A phenylalanine on a strand of the target, touched by two helices of the starting minibinder, marks the middle of this site. The target is the antibiotic biosynthesis monooxygenase of Salipiger bermudensis. All structures here are computed rather than measured, and every verdict on binding is a prediction from the modelled interface.

Target: MYKFIITIDCQPGTRAKILARAPEAQRATRAEPGCIAYDFFTCTDDPDRLVFVESWADEAAHAFHMEQAHTRDFIAFHEQFHRSLTFETINVAG

Starting binder: MKFKLDFKKYGLDLSEEEQEEITNTADDAFEERSKGSKDPEKLEKAYQVVEKKLQEILQEMGFSIFNIMKLAMHLLKLFKKYLKELQ

Backbone model:
């Protein structure tokens, strides 16, 4: 199982724009073979922080996700609003 | 571990000097944190430092998040191969 945590520090006032597209991104991604979880979270007291948690059955499932047009389009969309983005791979050695 | 990253394949158009500097930074950070250990937990921590450093450097240089993520998946494949070869 592959798990990623993506943290976005948004430009002021822009988190809502990304969240407006989140249901569509979740439906498309969750329909992909091997998607275990694709969830969005907000920080309770930081209005500019957004966190994605993704879980995939294996590397091939995540590679397929990265090849999809909807994935490329969503990344290009929310990239406009980042101050920064960090992704972290969990259980790399396991 | 020496990271043999193919920046151009993943849309990261860098000068040879920039490629060498970034690769050396990654290699040095990994060696500093791993200290020659073969302990998987220590190696994973070293990898996570490298993963974060590369993302920060490439984002500061203005590369697209999509291309940075594709390079990072390449980095992950290289690290998993390295772990396999240690067994």
């Amino acid at each position: 199982m592959y798990k990623f945590i993506i943290t976005i520090d948004c430009q002021p006032g822009t988190r809502a724009k990304i969240l407006a597209r989140a249901p569509e991104a979740q439906r498309a991604t969750r329909a992909e073979p091997g998607c275990i979880a694709y969830d969005f979270f907000t920080c309770t007291d930081d209005p500019d922080r957004l966190v994605f948690v993704e879980s995939w059955a294996d590397e091939a499932a995540h590679a397929f996700h990265m090849e999809q047009a909807h994935t490329r389009d969503f990344i290009a969309f929310h990239e406009q609003f980042h101050r920064s983005l960090t992704f972290e791979t969990i259980n790399v050695a396991g | 571990m020496k990271f043999k990253l193919d920046f151009k394949k993943y849309g990261l158009d860098l000068s040879e000097e920039e490629q060498e500097e970034i690769t050396n930074t990654a290699d040095d950070a990994f060696e500093e944190r791993s200290k020659g250990s073969k302990d998987p937990e220590k190696l994973e921590k070293a990898y996570q430092v490298v993963e974060k450093k590369l993302q920060e450097i490439l984002q500061e240089m203005g590369f697209s998040i999509f291309n940075i993520m594709k390079l990072a998946m390449h980095l992950l494949k290289l690290f998993k191969k390295y772990l396999k070869e240690l067994q």

That phenylalanine is the target's F87. Binder helix 2 hydrogen-bonds along its strand, while helix 3 lies across the neighbouring strands and helices. The starting design is the first incumbent, the best design so far, on which each candidate is built.

## Candidate 1: positions 66 and 76

With F to M at position 66 and L to F at position 76, both in helix 3, predicted affinity falls. The new methionine keeps the target's M66, R72 and I75 and adds T71. Binder F76 trades target V92 for N91, and binder E44 loses its hold on V92 and A93. That loosening may be the cost, but neither mutation can be blamed separately.

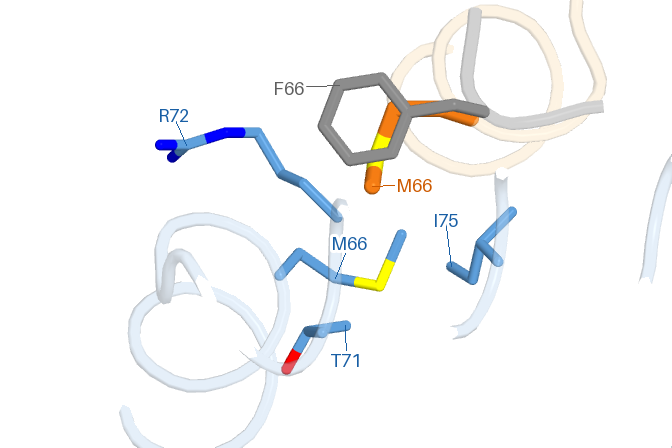
F to M at position 66 beside target M66, T71, R72 and I75, with the old side chain gray, the new one orange and target residues blue. Here and below, any dashes link polar atoms that lie close in one sampled model; the description keeps to bonds found in a majority of the models.

## Candidate 2: positions 51 and 59

E to P at position 51 and Q to D at position 59 are together predicted to be deleterious. The original residues hydrogen-bond from helix 2 to target T89 and the L85 backbone, whereas the candidate cannot be placed reliably. Proline may distort the helix and aspartate may fall short, though their effects are not separated.

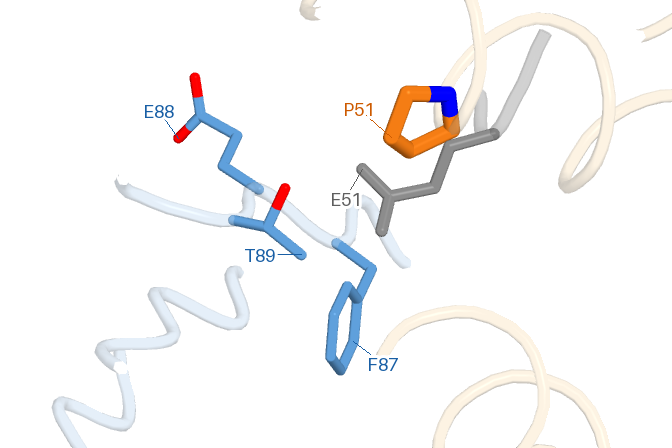
E to P at position 51, with target F87, E88 and T89.

## Candidate 3: position 65

I to T at position 65 is predicted to be neutral. Threonine preserves this helix 3 position's packing against target I75, E79 and L85 and its backbone bond to E79, and adds another bond to E79. The polar gain may offset the smaller hydrophobic surface. The incumbent stays.

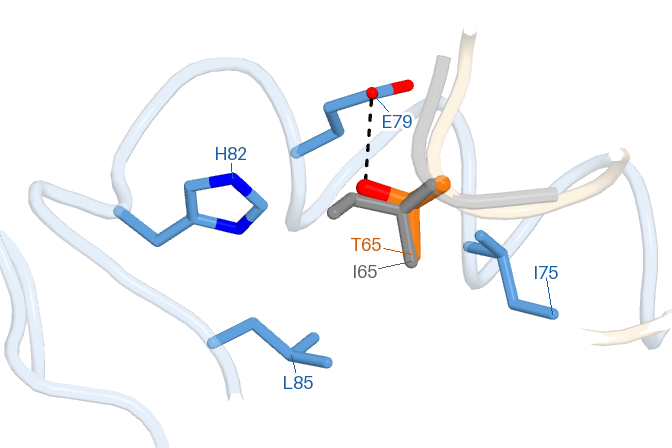
I to T at position 65, with target I75, E79, H82 and L85.

## Candidate 4: position 77

Predicted affinity holds steady with K to Q at position 77. The helix 3 lysine rests against target E59, which glutamine only grazes. The charge appears to matter little here, and lysine is retained.

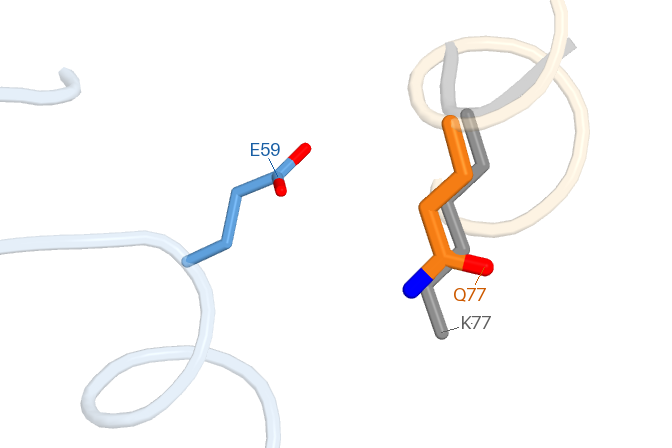
K to Q at position 77, with target E59.

## Candidate 5: position 69

M to R at position 69 makes the modelled interaction stronger. Like methionine, arginine packs from helix 3 against target M66 and F87, but it also forms a salt bridge with E54 on a target strand. Its long stem and charged tip seem to suit this mixed surface. This becomes the incumbent.

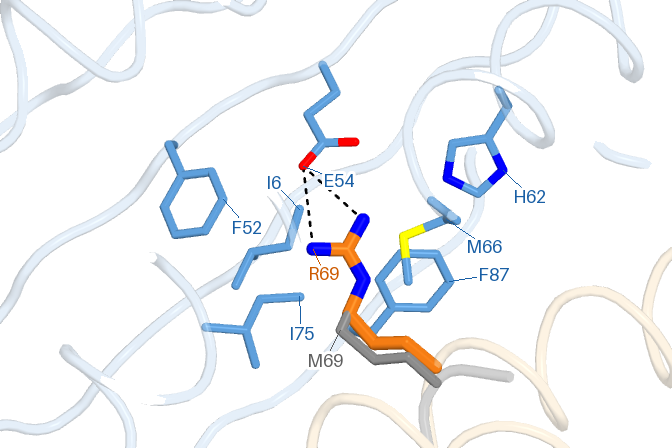
M to R at position 69, with target residues including E54, M66 and F87.

## Candidate 6: position 69

After R to K at position 69, the design is predicted to bind worse. Lysine keeps both the salt bridge to target E54 and the packing, so the contacts do not explain the drop. Arginine's broad, flat guanidinium group may simply fit better, and it stays.

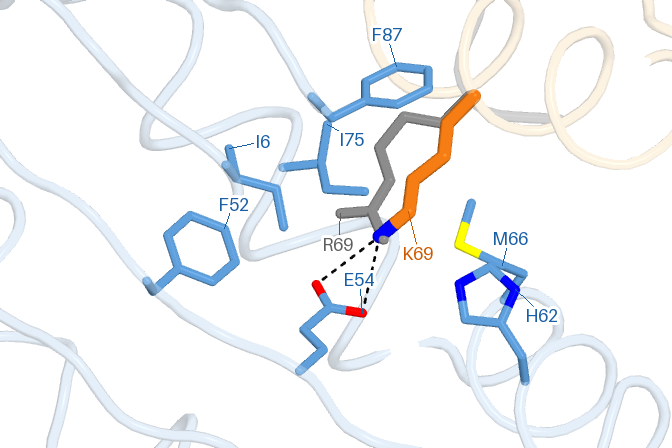
R to K at position 69, with target residues including E54, M66 and F87.

## Candidate 7: position 80

K to R at position 80 is superior by the score. In helix 3, lysine lies against target Y2 and hydrogen-bonds to the V92 backbone. Arginine does both and also bonds to the backbones of M1 and N91, its several donors plausibly tying the target's two ends together. Binder Q48 gains contact with V92, while E44 loses its packing on N91 and its bond to V92. The mutation joins the incumbent.

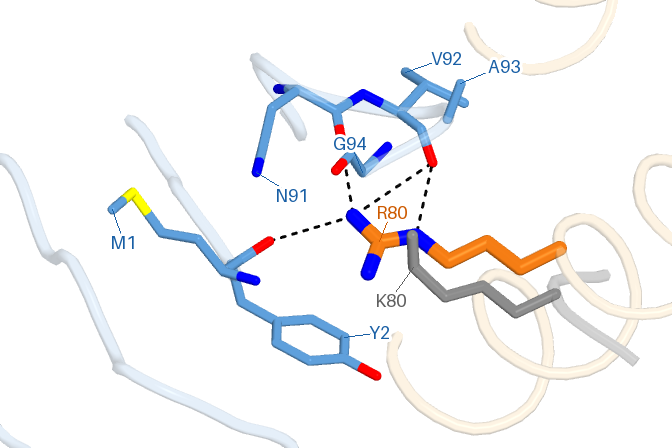
K to R at position 80, with target residues including M1, Y2, N91 and V92.

## Candidate 8: position 40

P to K at position 40 leaves the modelled interaction about as strong as before. Proline, in helix 2, has no lasting contact with the target, while lysine reaches A93. Binder E51 meanwhile loses its packing against T89. The incumbent is unchanged.

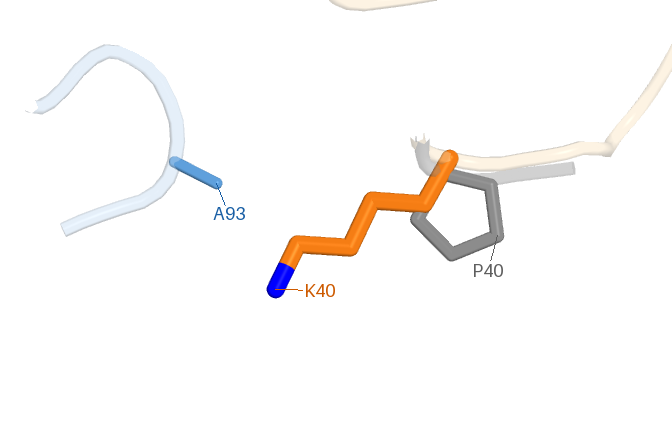
P to K at position 40, with target A93.

## Candidate 9: positions 40 and 66

Predicted affinity rises when P to K at position 40 accompanies F to Y at position 66. Binder K40 only brushes target A93. Tyrosine retains phenylalanine's packing against target M66, R72 and I75 and adds hydrogen bonds to R72 and the M66 backbone. Nearby, binder K70 gains a salt bridge to E67. Since K40 alone is predicted to be neutral, the tyrosine hydroxyl probably supplies the gain. Both mutations carry forward.

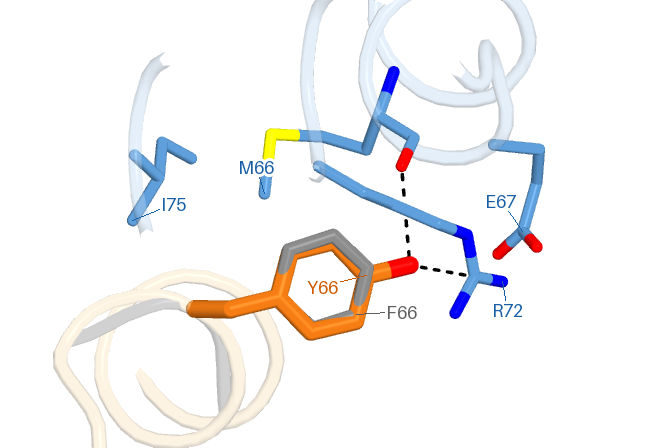
F to Y at position 66, with target M66, E67, R72 and I75.

## Candidate 10: position 44

E to D at position 44 is inferior by the score. Aspartate still packs from helix 2 against target V92 and A93, even adding a bond to the A93 backbone, but binder M73 loses Y2. The contacts give no clear cause, although the shorter side chain may shift the fit. Glutamate stays.

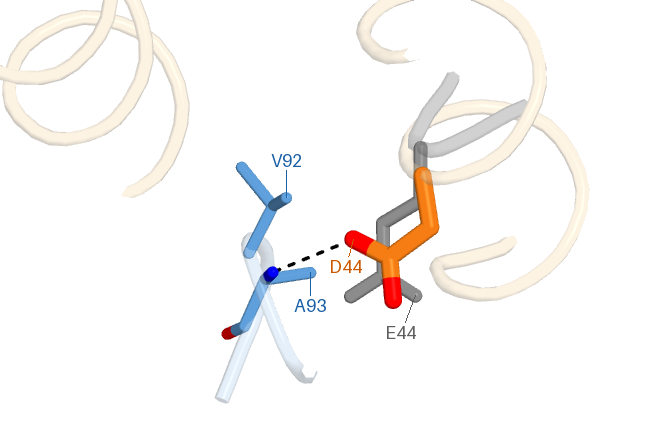
E to D at position 44, with target V92 and A93.

## Candidate 11: position 33

R to Q at position 33 makes no appreciable difference to predicted affinity. Neither side chain engages the target steadily from helix 1, which likely explains the tolerance. The mutation is not kept.

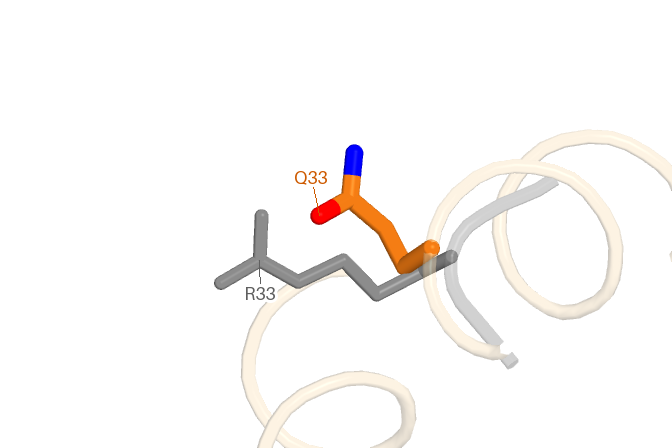
R to Q at position 33, with no target residue near enough to draw.

## Candidate 12: position 64

For S to K at position 64, the prediction is neutral. Both residues merely skim target E79 from the loop before helix 3, and lysine forms no salt bridge despite the opposite charge. Serine remains.

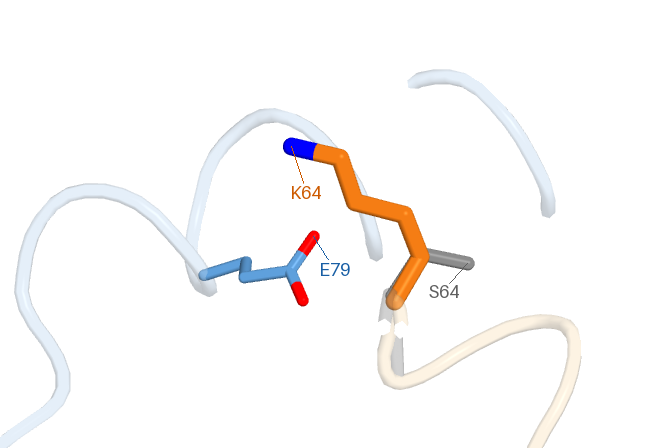
S to K at position 64, with target E79.

## Candidate 13: positions 44 and 64

Combining E to D at position 44 with S to K at position 64 makes the modelled interaction much weaker. Binder K64 still only skims target E79, but D44 leaves V92 and A93 to pack against and bond with N91. Binder Y47 and Q48 lose V92, and Q48 loses its bond to the T89 backbone. Helix 2 seems to slip, though why the pair fares worse than either mutation alone is unclear.

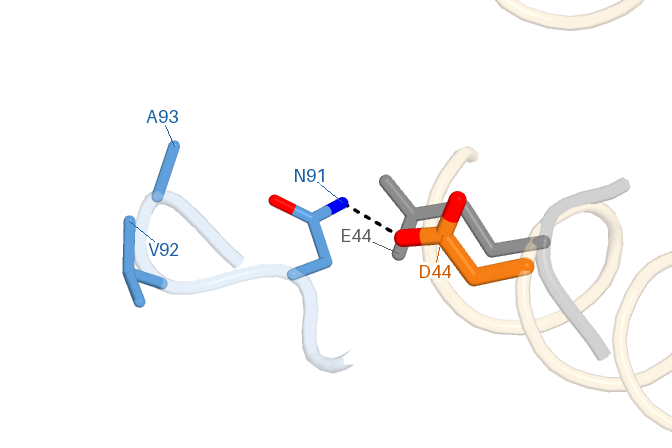
E to D at position 44, with target N91, V92 and A93.

## Candidate 14: position 51

E to R at position 51 is predicted to be deleterious. Glutamate packs against target E88 and hydrogen-bonds to both the side chain and backbone of T89, whereas arginine bonds only to the F87 backbone. New bonds from binder Y47 to T89 and S64 to E79 do not compensate, and Q48 loses V92. This stretch of strand probably wants an acceptor, a role arginine's side chain cannot fill.

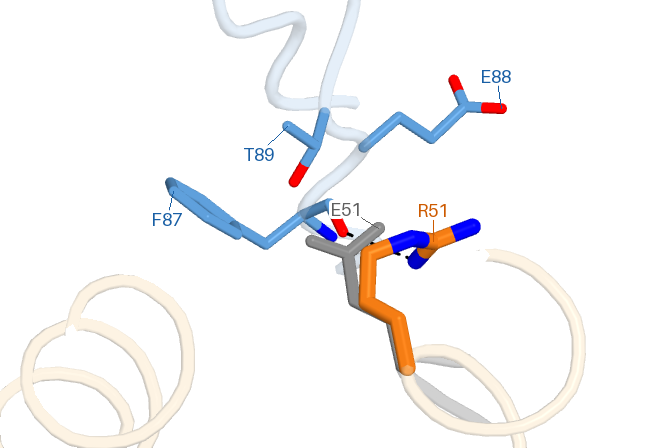
E to R at position 51, with target F87, E88 and T89.

## Candidate 15: position 76

Predicted affinity falls sharply with L to E at position 76. Leucine nestles against target Y2, T89 and V92, of which glutamate keeps only T89. Binder E44 and Y47 also lose V92. A charge in this largely nonpolar patch likely disrupts the packing of both helices.

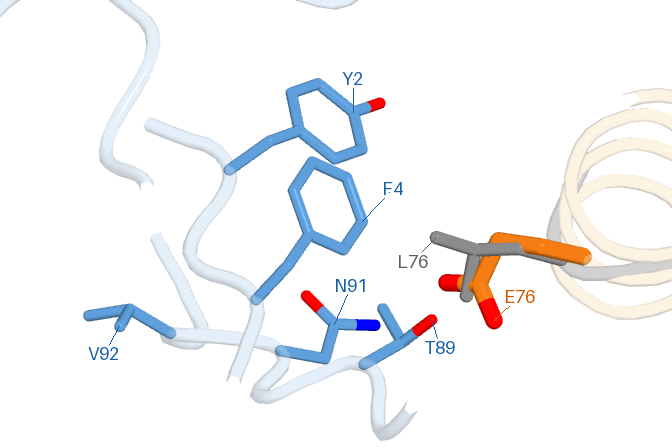
L to E at position 76, with target residues including Y2, T89 and V92.

## Candidate 16: position 80

With R to N at position 80, the design is predicted to bind far worse. In the incumbent, arginine packs against target Y2 and hydrogen-bonds to it and to the N91 and V92 backbones. Asparagine makes only glancing contact with Y2, V92 and A93, and binder M73 loses Y2 as well. It appears too short to span the gap.

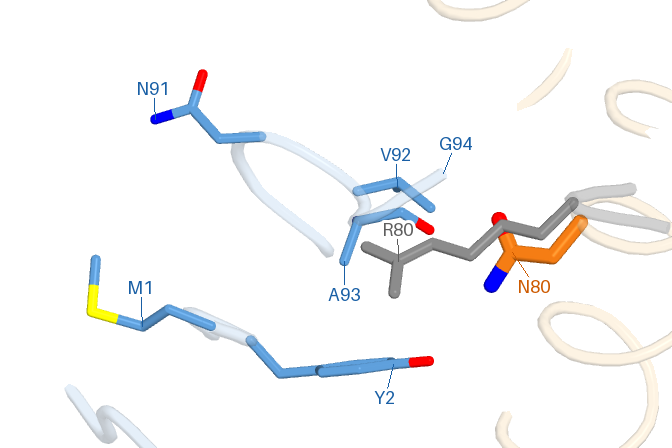
R to N at position 80, with target residues including Y2, N91, V92 and A93.

## Candidate 17: position 79

F to L at position 79 is level with the incumbent by the score. Either side chain packs from helix 3 against target V92, and with leucine, binder E44 gains a bond to the A93 backbone. An aromatic ring seems unnecessary here, but phenylalanine stays.

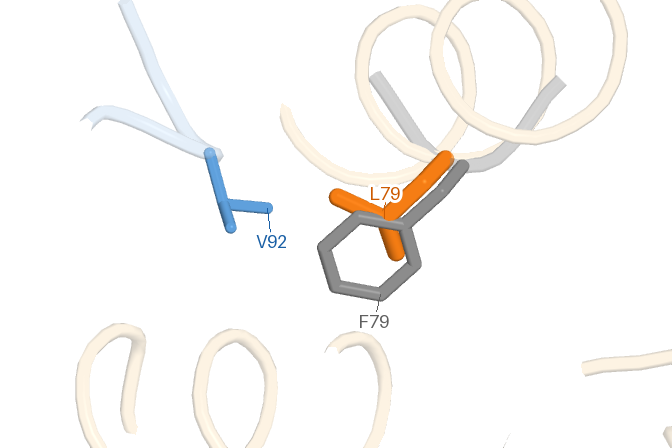
F to L at position 79, with target V92.

## Candidate 18: positions 24 and 64

N to K at position 24 plus S to K at position 64 leaves predicted affinity essentially unchanged. Position 24, in helix 1, has no consistent target contact before or after, and position 64 again only grazes target E79. Neither mutation is adopted.

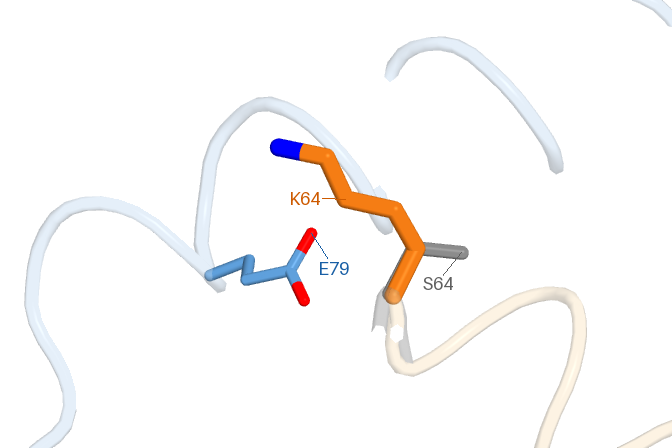
S to K at position 64, with target E79.

## What the target wants

The best design is candidate 9, which differs from the start by K40, Y66, R69 and R80. It is predicted to bind far better than the start, with a confidently modelled interface.

Final binder: MKFKLDFKKYGLDLSEEEQEEITNTADDAFEERSKGSKDKEKLEKAYQVVEKKLQEILQEMGFSIYNIRKLAMHLLKLFRKYLKELQ

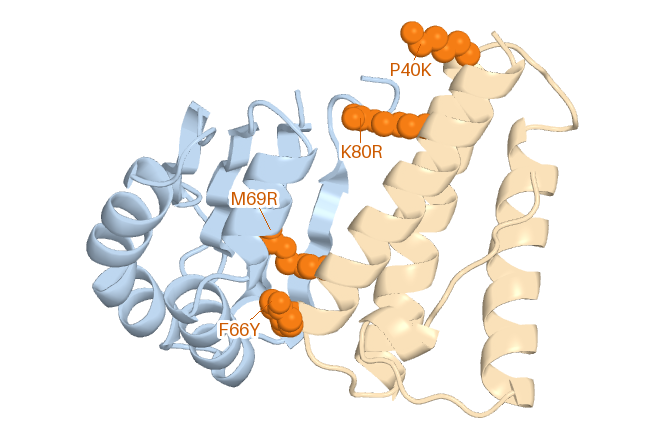
The final complex, with the target pale blue, the binder pale orange and side chains that differ from the start as orange spheres.

The predictions favor helix 3 side chains that combine packing with a polar tip. Binder position 69 prefers arginine, lying against target F87 and pairing with E54. Position 80 also prefers arginine, resting on Y2 and bonding to the N91 and V92 backbones. Tyrosine suits position 66, against target M66, R72 and I75. Position 76 favors a nonpolar residue such as leucine against Y2, T89 and V92.

On helix 2, the predictions favor glutamate at position 44, beside target V92 and A93, and at position 51, bonded to T89. Binder Q55 and Q59 extend the bonding along that strand, though neither is tested alone. Positions 24, 33, 40, 64, 65, 77 and 79 tolerate the substitutions tried.

The changes to avoid, by these predictions, are an acid at position 76, a short side chain at 80, lysine at 69, aspartate at 44 and arginine at 51. The two paired mutations, at 66 with 76 and at 51 with 59, are also disfavored, with the blame unresolved.